# Substitutions in a minibinder for a putative gamma-glutamylcyclotransferase

The target is a putative gamma-glutamylcyclotransferase from *Pseudobythopirellula maris*.

Target sequence: MTAMPPTRLFTYGTLQVAEVWRDVVGREFPSSPAVAHDLATFRVHGAGYPGAVIEKGATTPGVVYSGLDAEALRRLDRFEGSQYQRLEIRVESNTGVSLMADAYLMAPGREGELTTEAWTLERFVASGALAAFQARFGGFCWMEDGND

Starting minibinder: SLEALAQELKSQKLEQFNYAYFKMQNEYNAEHGGGFPEFFEKNADKILRNLFKRMEPDFEAFFKEKGLSKEEQEEILEILKKKVYDLFVELMQ

All structures and binding outcomes described here are computational estimates, and none has been measured.

## Q16->N/L91->Y

This candidate underperforms the starting design in silico. Binder Q16, in helix 1, lies against target F133 and F137, whereas the shorter asparagine reaches only F137. In helix 3, Y91 keeps the leucine's backbone hydrogen bond to target R78 but loses its packing. Either loss could matter, and the starting design remains the template, the sequence on which the next candidate is built.

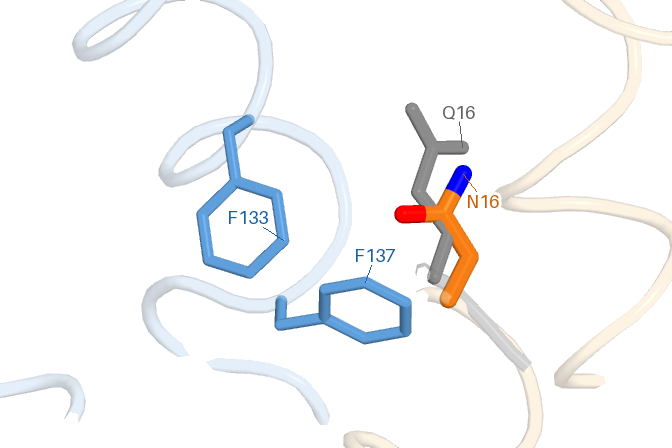
Q16->N beside target F133 and F137, with the old side chain gray, the new one orange and target residues blue. Here and below, any dashes link polar atoms that lie close in one sampled model; the text counts only contacts that most of the models share.

## Y19->L/I47->L

The modelled interface deteriorates. Binder Y19, in helix 1, packs against target V20, D23, V24, F133 and F137 and hydrogen-bonds to D23. Leucine has no hydroxyl for that bond and meets only D23, F79 and F133. In helix 2, L47 preserves the isoleucine's contacts with target W142 and M143, so the visible loss is at position 19, though the substitutions are not separated.

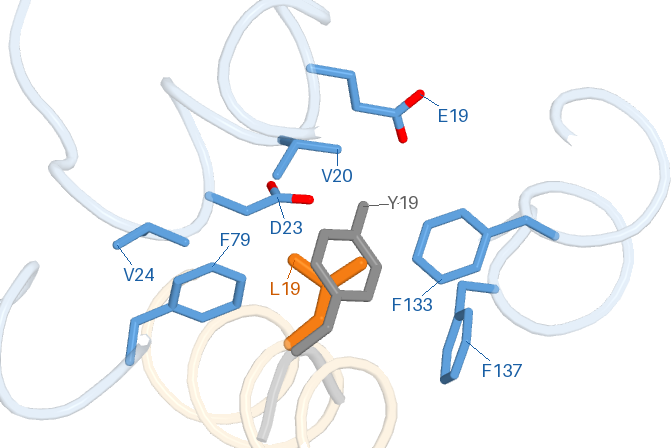
Y19->L among target V20, D23, V24, F79, F133 and F137.

## Y28->S/K53->I

The pair is predicted to be deleterious. Neither binder position, 28 in helix 1 or 53 in helix 2, touches the target steadily before or after, so the contacts offer no explanation.

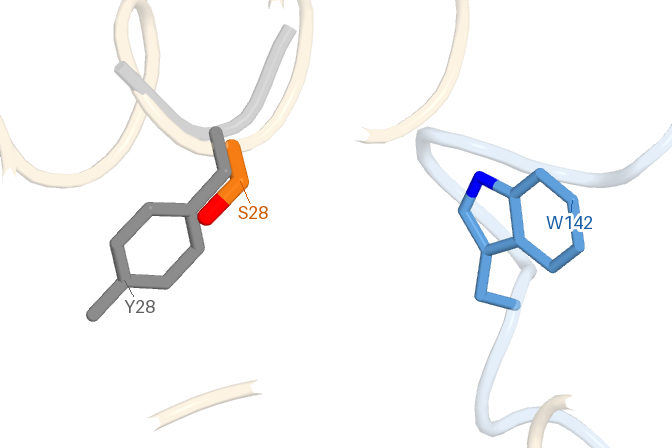
Y28->S, shown with target W142.

## E31->L/K46->R

This candidate ranks lower than the template. Binder K46, in helix 2, rests on target M143 and D145 and forms a salt bridge with D148. Arginine trades these for packing on E144 and a hydrogen bond to the W142 backbone. L31, in helix 1, only grazes target W142, which may be too little to offset the rearrangement.

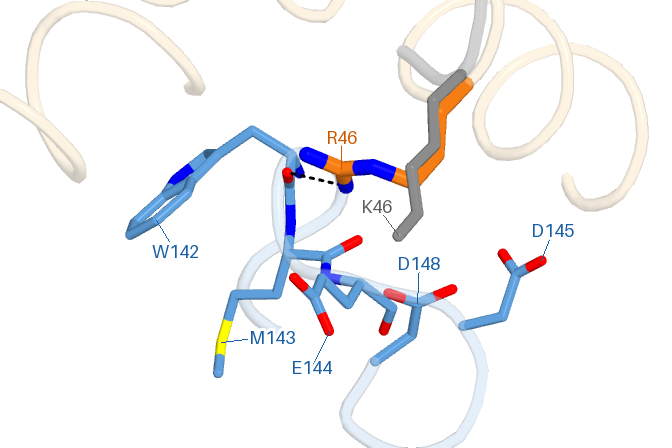
K46->R near target W142, M143, E144, D145 and D148.

## N26->Q/K46->S/D58->E

Together these are predicted to be neutral, and the template stays. Binder N26, in helix 1, hydrogen-bonds to target R75 and the D23 backbone; glutamine loses both bonds. S46 gives up the salt bridge to target D148, while E58, in helix 2, keeps the aspartate's salt bridge to target R136 and adds packing there. Either the lost bonds matter little here or the changes offset each other.

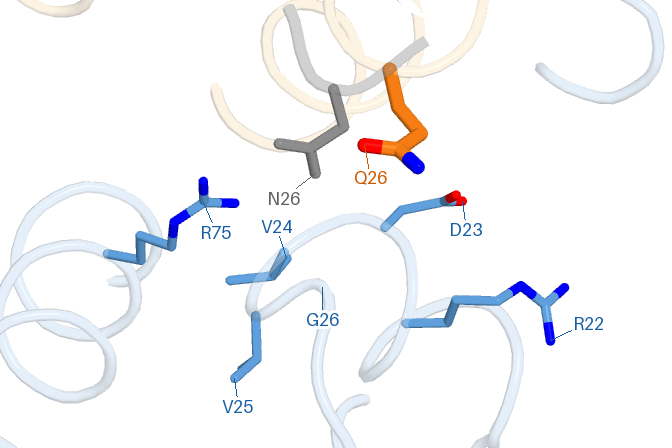
N26->Q near target R22, D23, V24 and R75.

## E15->F/E31->K

The modelled interface improves, and this candidate becomes the template. Binder E15, in helix 1, hydrogen-bonds to target T14 but holds a charge against the aromatic Y49 and F79. Phenylalanine gives up the bond and packs against all three, plus F133. K31 forms a salt bridge with target E144, where glutamate had no steady contact. Both the nonpolar fit and the complementary charge plausibly help.

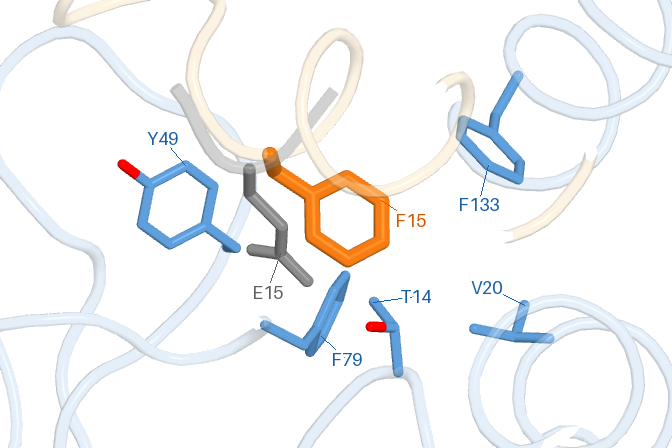
E15->F among target T14, V20, Y49, F79 and F133.

## N18->K/A61->K

This pair outperforms the template in silico and is carried forward. Binder N18, in helix 1, packs on target F79 and hydrogen-bonds to its backbone. The longer lysine does the same and also reaches the backbone of E80. Nearby, binder F15 and Y19 gain contact with target L130, and Y19 bonds to Q134. Position 61, in helix 2, has no steady target contact either way, making K18 the likelier contributor.

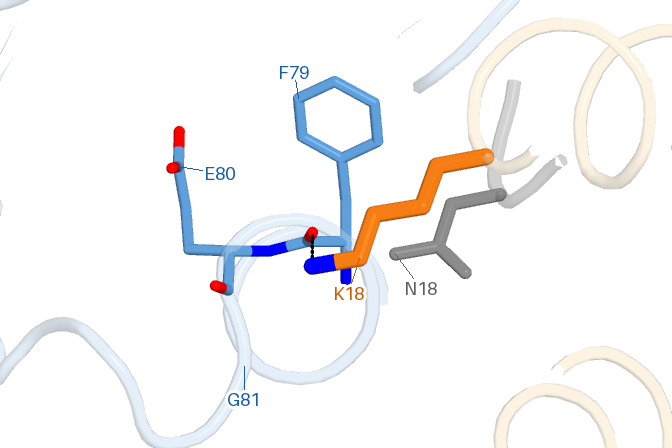
N18->K beside target F79, E80 and G81.

## F22->L/F36->Y

The candidate ranks far lower. Binder F22, in helix 1, spans target V24, R75, R78 and F79, while leucine keeps only V24 and F79. A broad, flat ring probably suits the arginine side chains better than a small branched group does. In helix 2, Y36 loses the phenylalanine's faint contact with target F140.

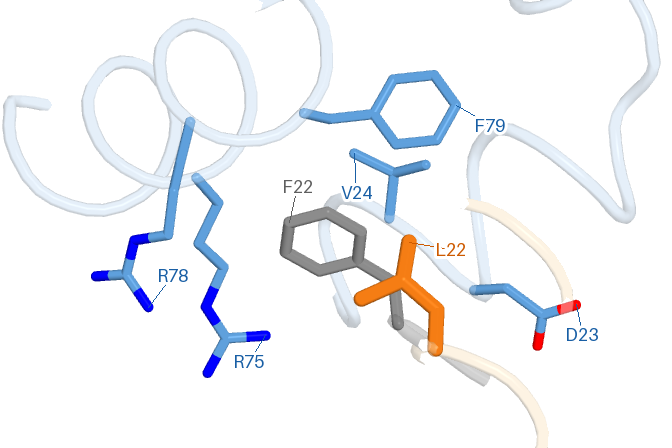
F22->L among target V24, R75, R78 and F79.

## S11->H/Y19->L

The ranking is essentially unchanged, so the template is kept. Binder L19 retains packing on target V20, D23 and F133 but lacks the tyrosine's hydrogen bonds to D23 and Q134. In helix 1, S11 merely brushes a target loop, whereas histidine packs on G46 there and bonds to the H45 backbone. That gain may compensate, or this template may simply tolerate leucine.

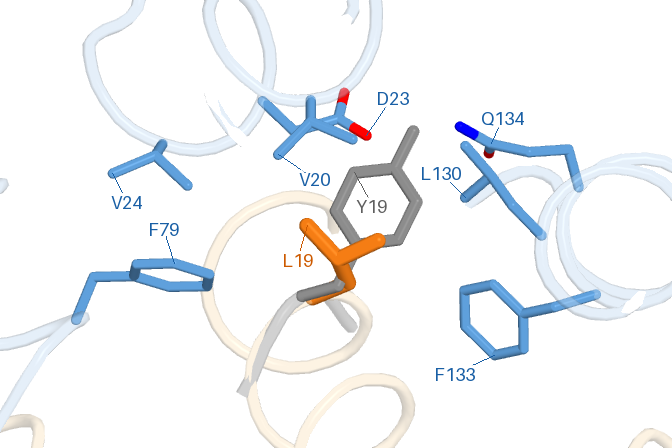
Y19->L among target V20, D23, L130, F133 and Q134.

## S11->Q/K23->N/L91->Y

These substitutions are predicted to be strongly deleterious. Binder K23, in helix 1, forms a salt bridge with target D23 and lies along F137 and G139. Short, uncharged asparagine still contacts D23 but loses the bridge and the other packing, a plausible cause of the decline. Q11 hardly touches the target, and Y91's added bond and packing at target R78 do not rescue the candidate.

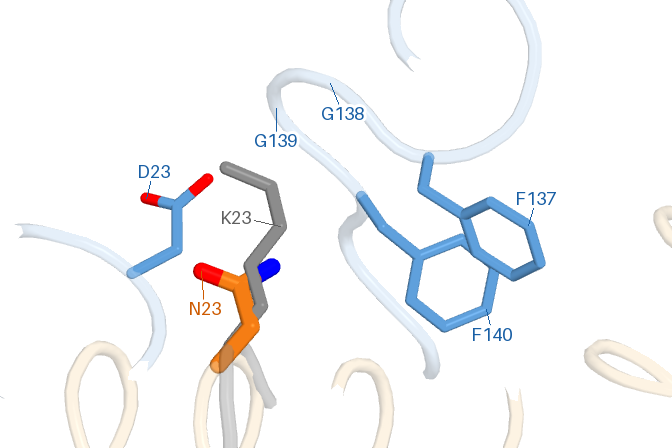
K23->N near target D23, F137, G139 and F140.

## F22->L/K31->R/M55->Q

The modelled interface deteriorates sharply, and the binder shifts on the target. Binder L22 again misses target R75 and R78. R31, though still positive, does not keep the salt bridge to target E144. In helix 2, the polar Q55 loses the methionine's packing on target F133. All three may contribute, but a second large drop with L22 strengthens the case for phenylalanine.

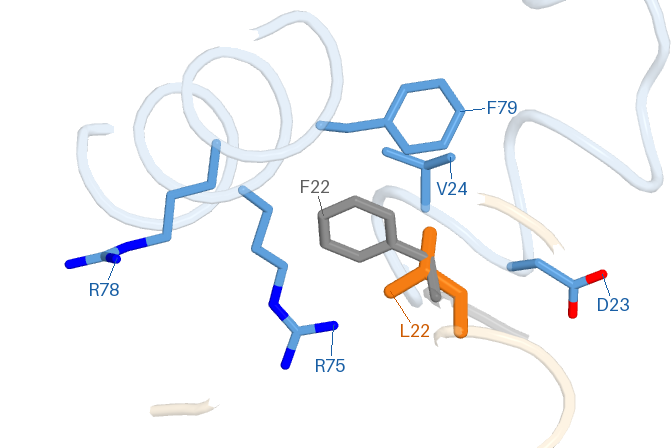
F22->L beside target V24, R75, R78 and F79.

## Y19->L/F36->I

This candidate ranks level with the template and is not adopted. Binder L19 packs only on target V20 and F133, and I36 loses the light touch on target F140. The binder settles differently, with its K23 bonding to target Q134 and its M24 and E27 engaging target W142. These new contacts may make up for the missing tyrosine.

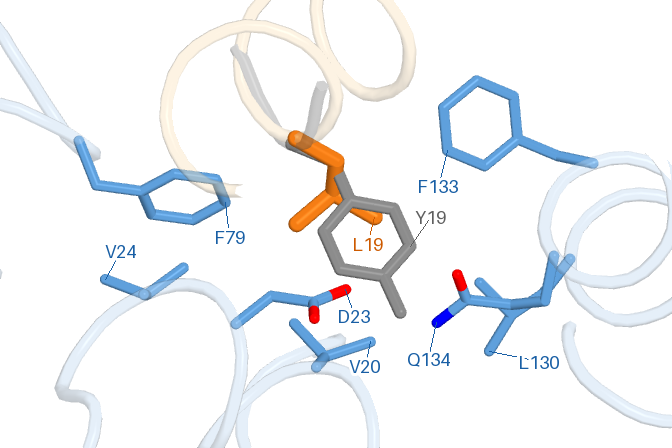
Y19->L with target V20, D23, L130, F133 and Q134.

## F15->M/Y19->M/N26->E

In silico, this candidate underperforms by a wide margin. Binder M15 keeps target T14 and F124 but loses the ring's contacts with V20, Y49, F79 and L130. M19 packs without the tyrosine's hydrogen bonds. E26 forms a salt bridge with target R75 but no longer bonds to the backbone of D23 and V24. Because leucine can be tolerated at 19, the other losses or their combination may matter more.

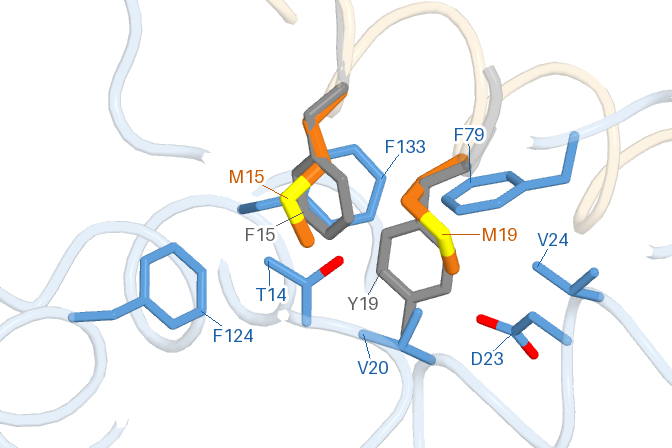
Y19->M and F15->M among target T14, V20, D23, F79, F124 and F133.

## K18->R/N50->Q

The pair ranks lower, although both residues keep their predecessors' contacts. Binder R18 bonds to the backbone of target F79 and E80, and Q50, in helix 2, rests on target W142. Binder F15, however, exchanges target V20 and L130 for F133, so the cost may be indirect.

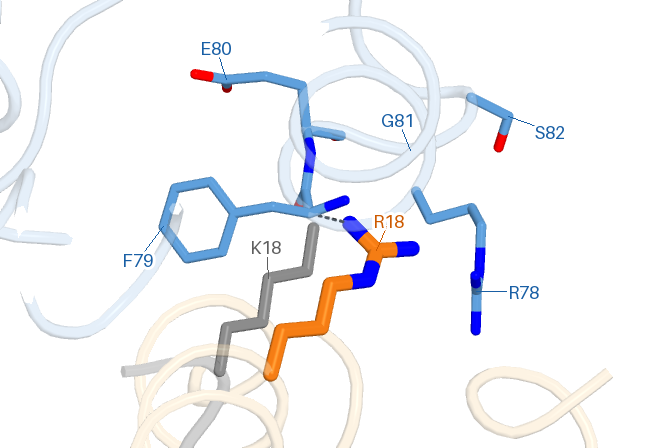
K18->R beside target R78, F79, E80 and G81.

## Y19->T/N26->Q

A large deterioration of the modelled interface follows. Of the tyrosine's partners, the small binder T19 reaches only target F133. Q26 loses the asparagine's hydrogen bonds to target D23, V24 and R75. Since Q26 and L19 each appear in neutral candidates, the explanation may be threonine's small size or the weakening of both sites at once.

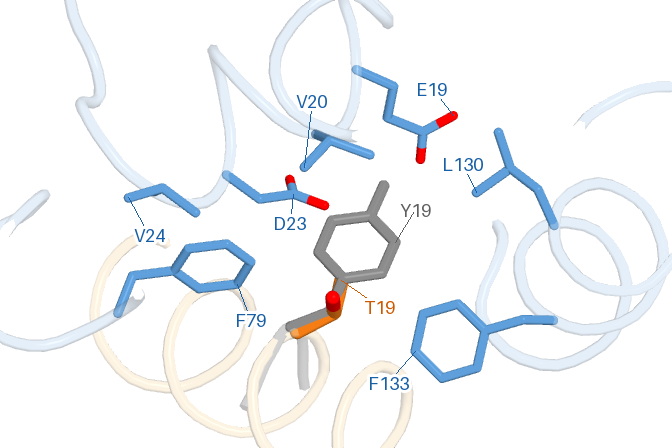
Y19->T among target V20, D23, V24, L130 and F133.

## K18->R/N26->H

This candidate falls far below the template in rank. Binder R18 now bonds to the backbone of target R78 and F79, leaving E80. H26 lies against target D23 without any of the asparagine's hydrogen bonds. As with the earlier arginine candidate, binder F15 loses target V20 and L130, and the missing bonds at 26 may compound that loss.

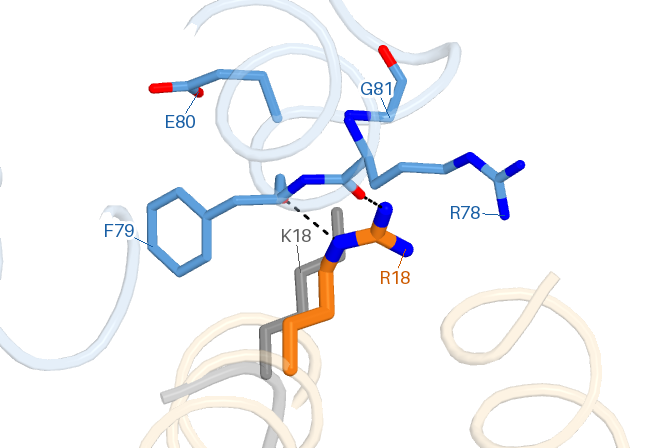
K18->R near target R78, F79, E80 and G81.

## A4->K/S11->D/Q16->F

These substitutions are predicted to be beneficial, giving a new template. Binder Q16 touches only target F133, while phenylalanine covers A129, L130 and F133, a nonpolar helical surface suited to an aromatic ring. Earlier in helix 1, position 4 has no steady target contact and D11, like serine, only skims target A47 and Y49. F16 is the likeliest contributor, although binder R49 also gains a salt bridge to target D148.

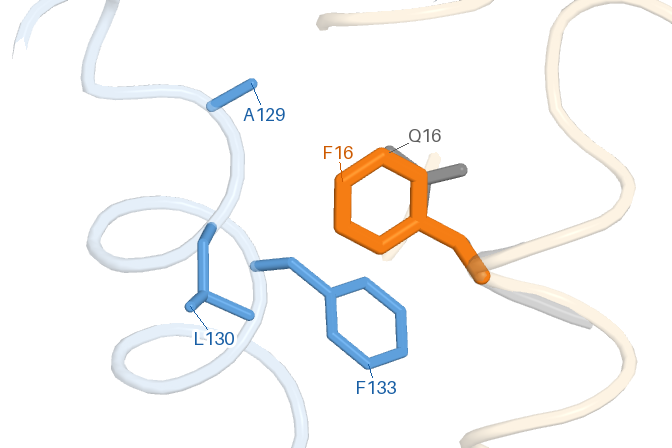
Q16->F beside target A129, L130 and F133.

## L51->Y/D58->E

The predicted effect is neutral, and the template stands. In helix 2, binder Y51 adds target F133 to the leucine's contact with F137, and E58 preserves the salt bridge to target R136. Binder F15 loses target L130, however, so the extra bulk may redistribute packing without improving it.

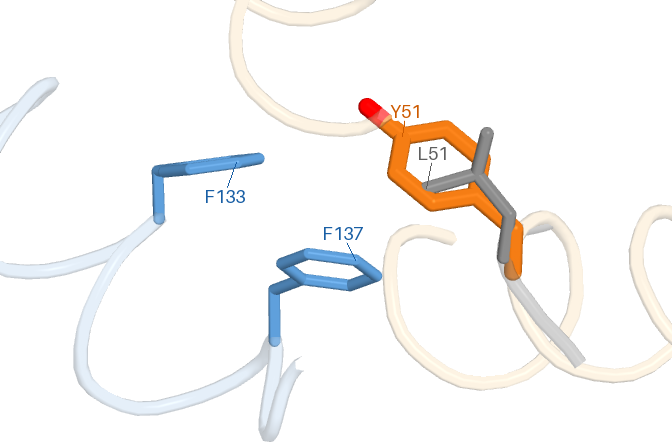
L51->Y beside target F133 and F137.

## What the predictions favor for this target

The best design carries A4->K/S11->D/E15->F/Q16->F/N18->K/E31->K/A61->K. It ranks far higher than the starting design, and its interface is predicted with confidence.

Final sequence: SLEKLAQELKDQKLFFFKYAYFKMQNEYNAKHGGGFPEFFEKNADKILRNLFKRMEPDFEKFFKEKGLSKEEQEEILEILKKKVYDLFVELMQ

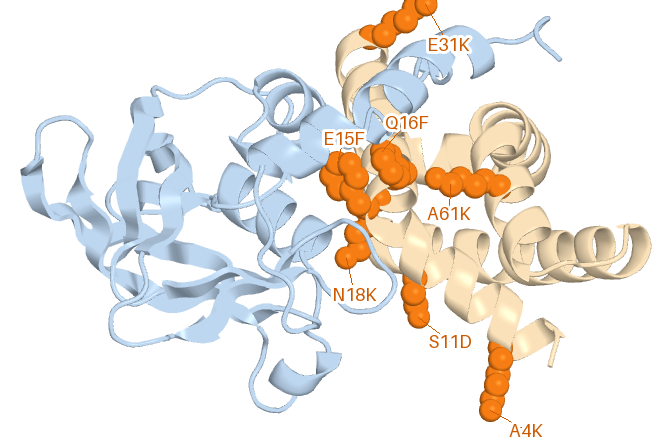
The final complex, with the target pale blue, the binder pale orange and side chains that differ from the start as orange spheres.

The predictions favor aromatic residues along binder helix 1: F15 against target T14, V20, F79, F124 and L130; F16 against A129, L130 and F133; and F22 against V24, R78 and F79. Binder Y19 combines packing with hydrogen bonds to target D23 and Q134, although leucine is sometimes tolerated.

Around this core, the preferred polar residues are binder K18 at the backbone of target F79 and E80, K23 opposite target D23, N26 bonding to target D23, V24 and R75, and K31 opposite target E144. Helix 2 supplies nonpolar L51 and M55 against target F137 and F133, and either acidic residue at 58 pairs with target R136.

The changes to avoid, judging from the predictions, are smaller side chains at binder positions 15, 16, 22 and 23, arginine in place of K18, and replacing Y19 and N26 together. Each appears only in combination with other changes, so these preferences remain inferences about individual positions.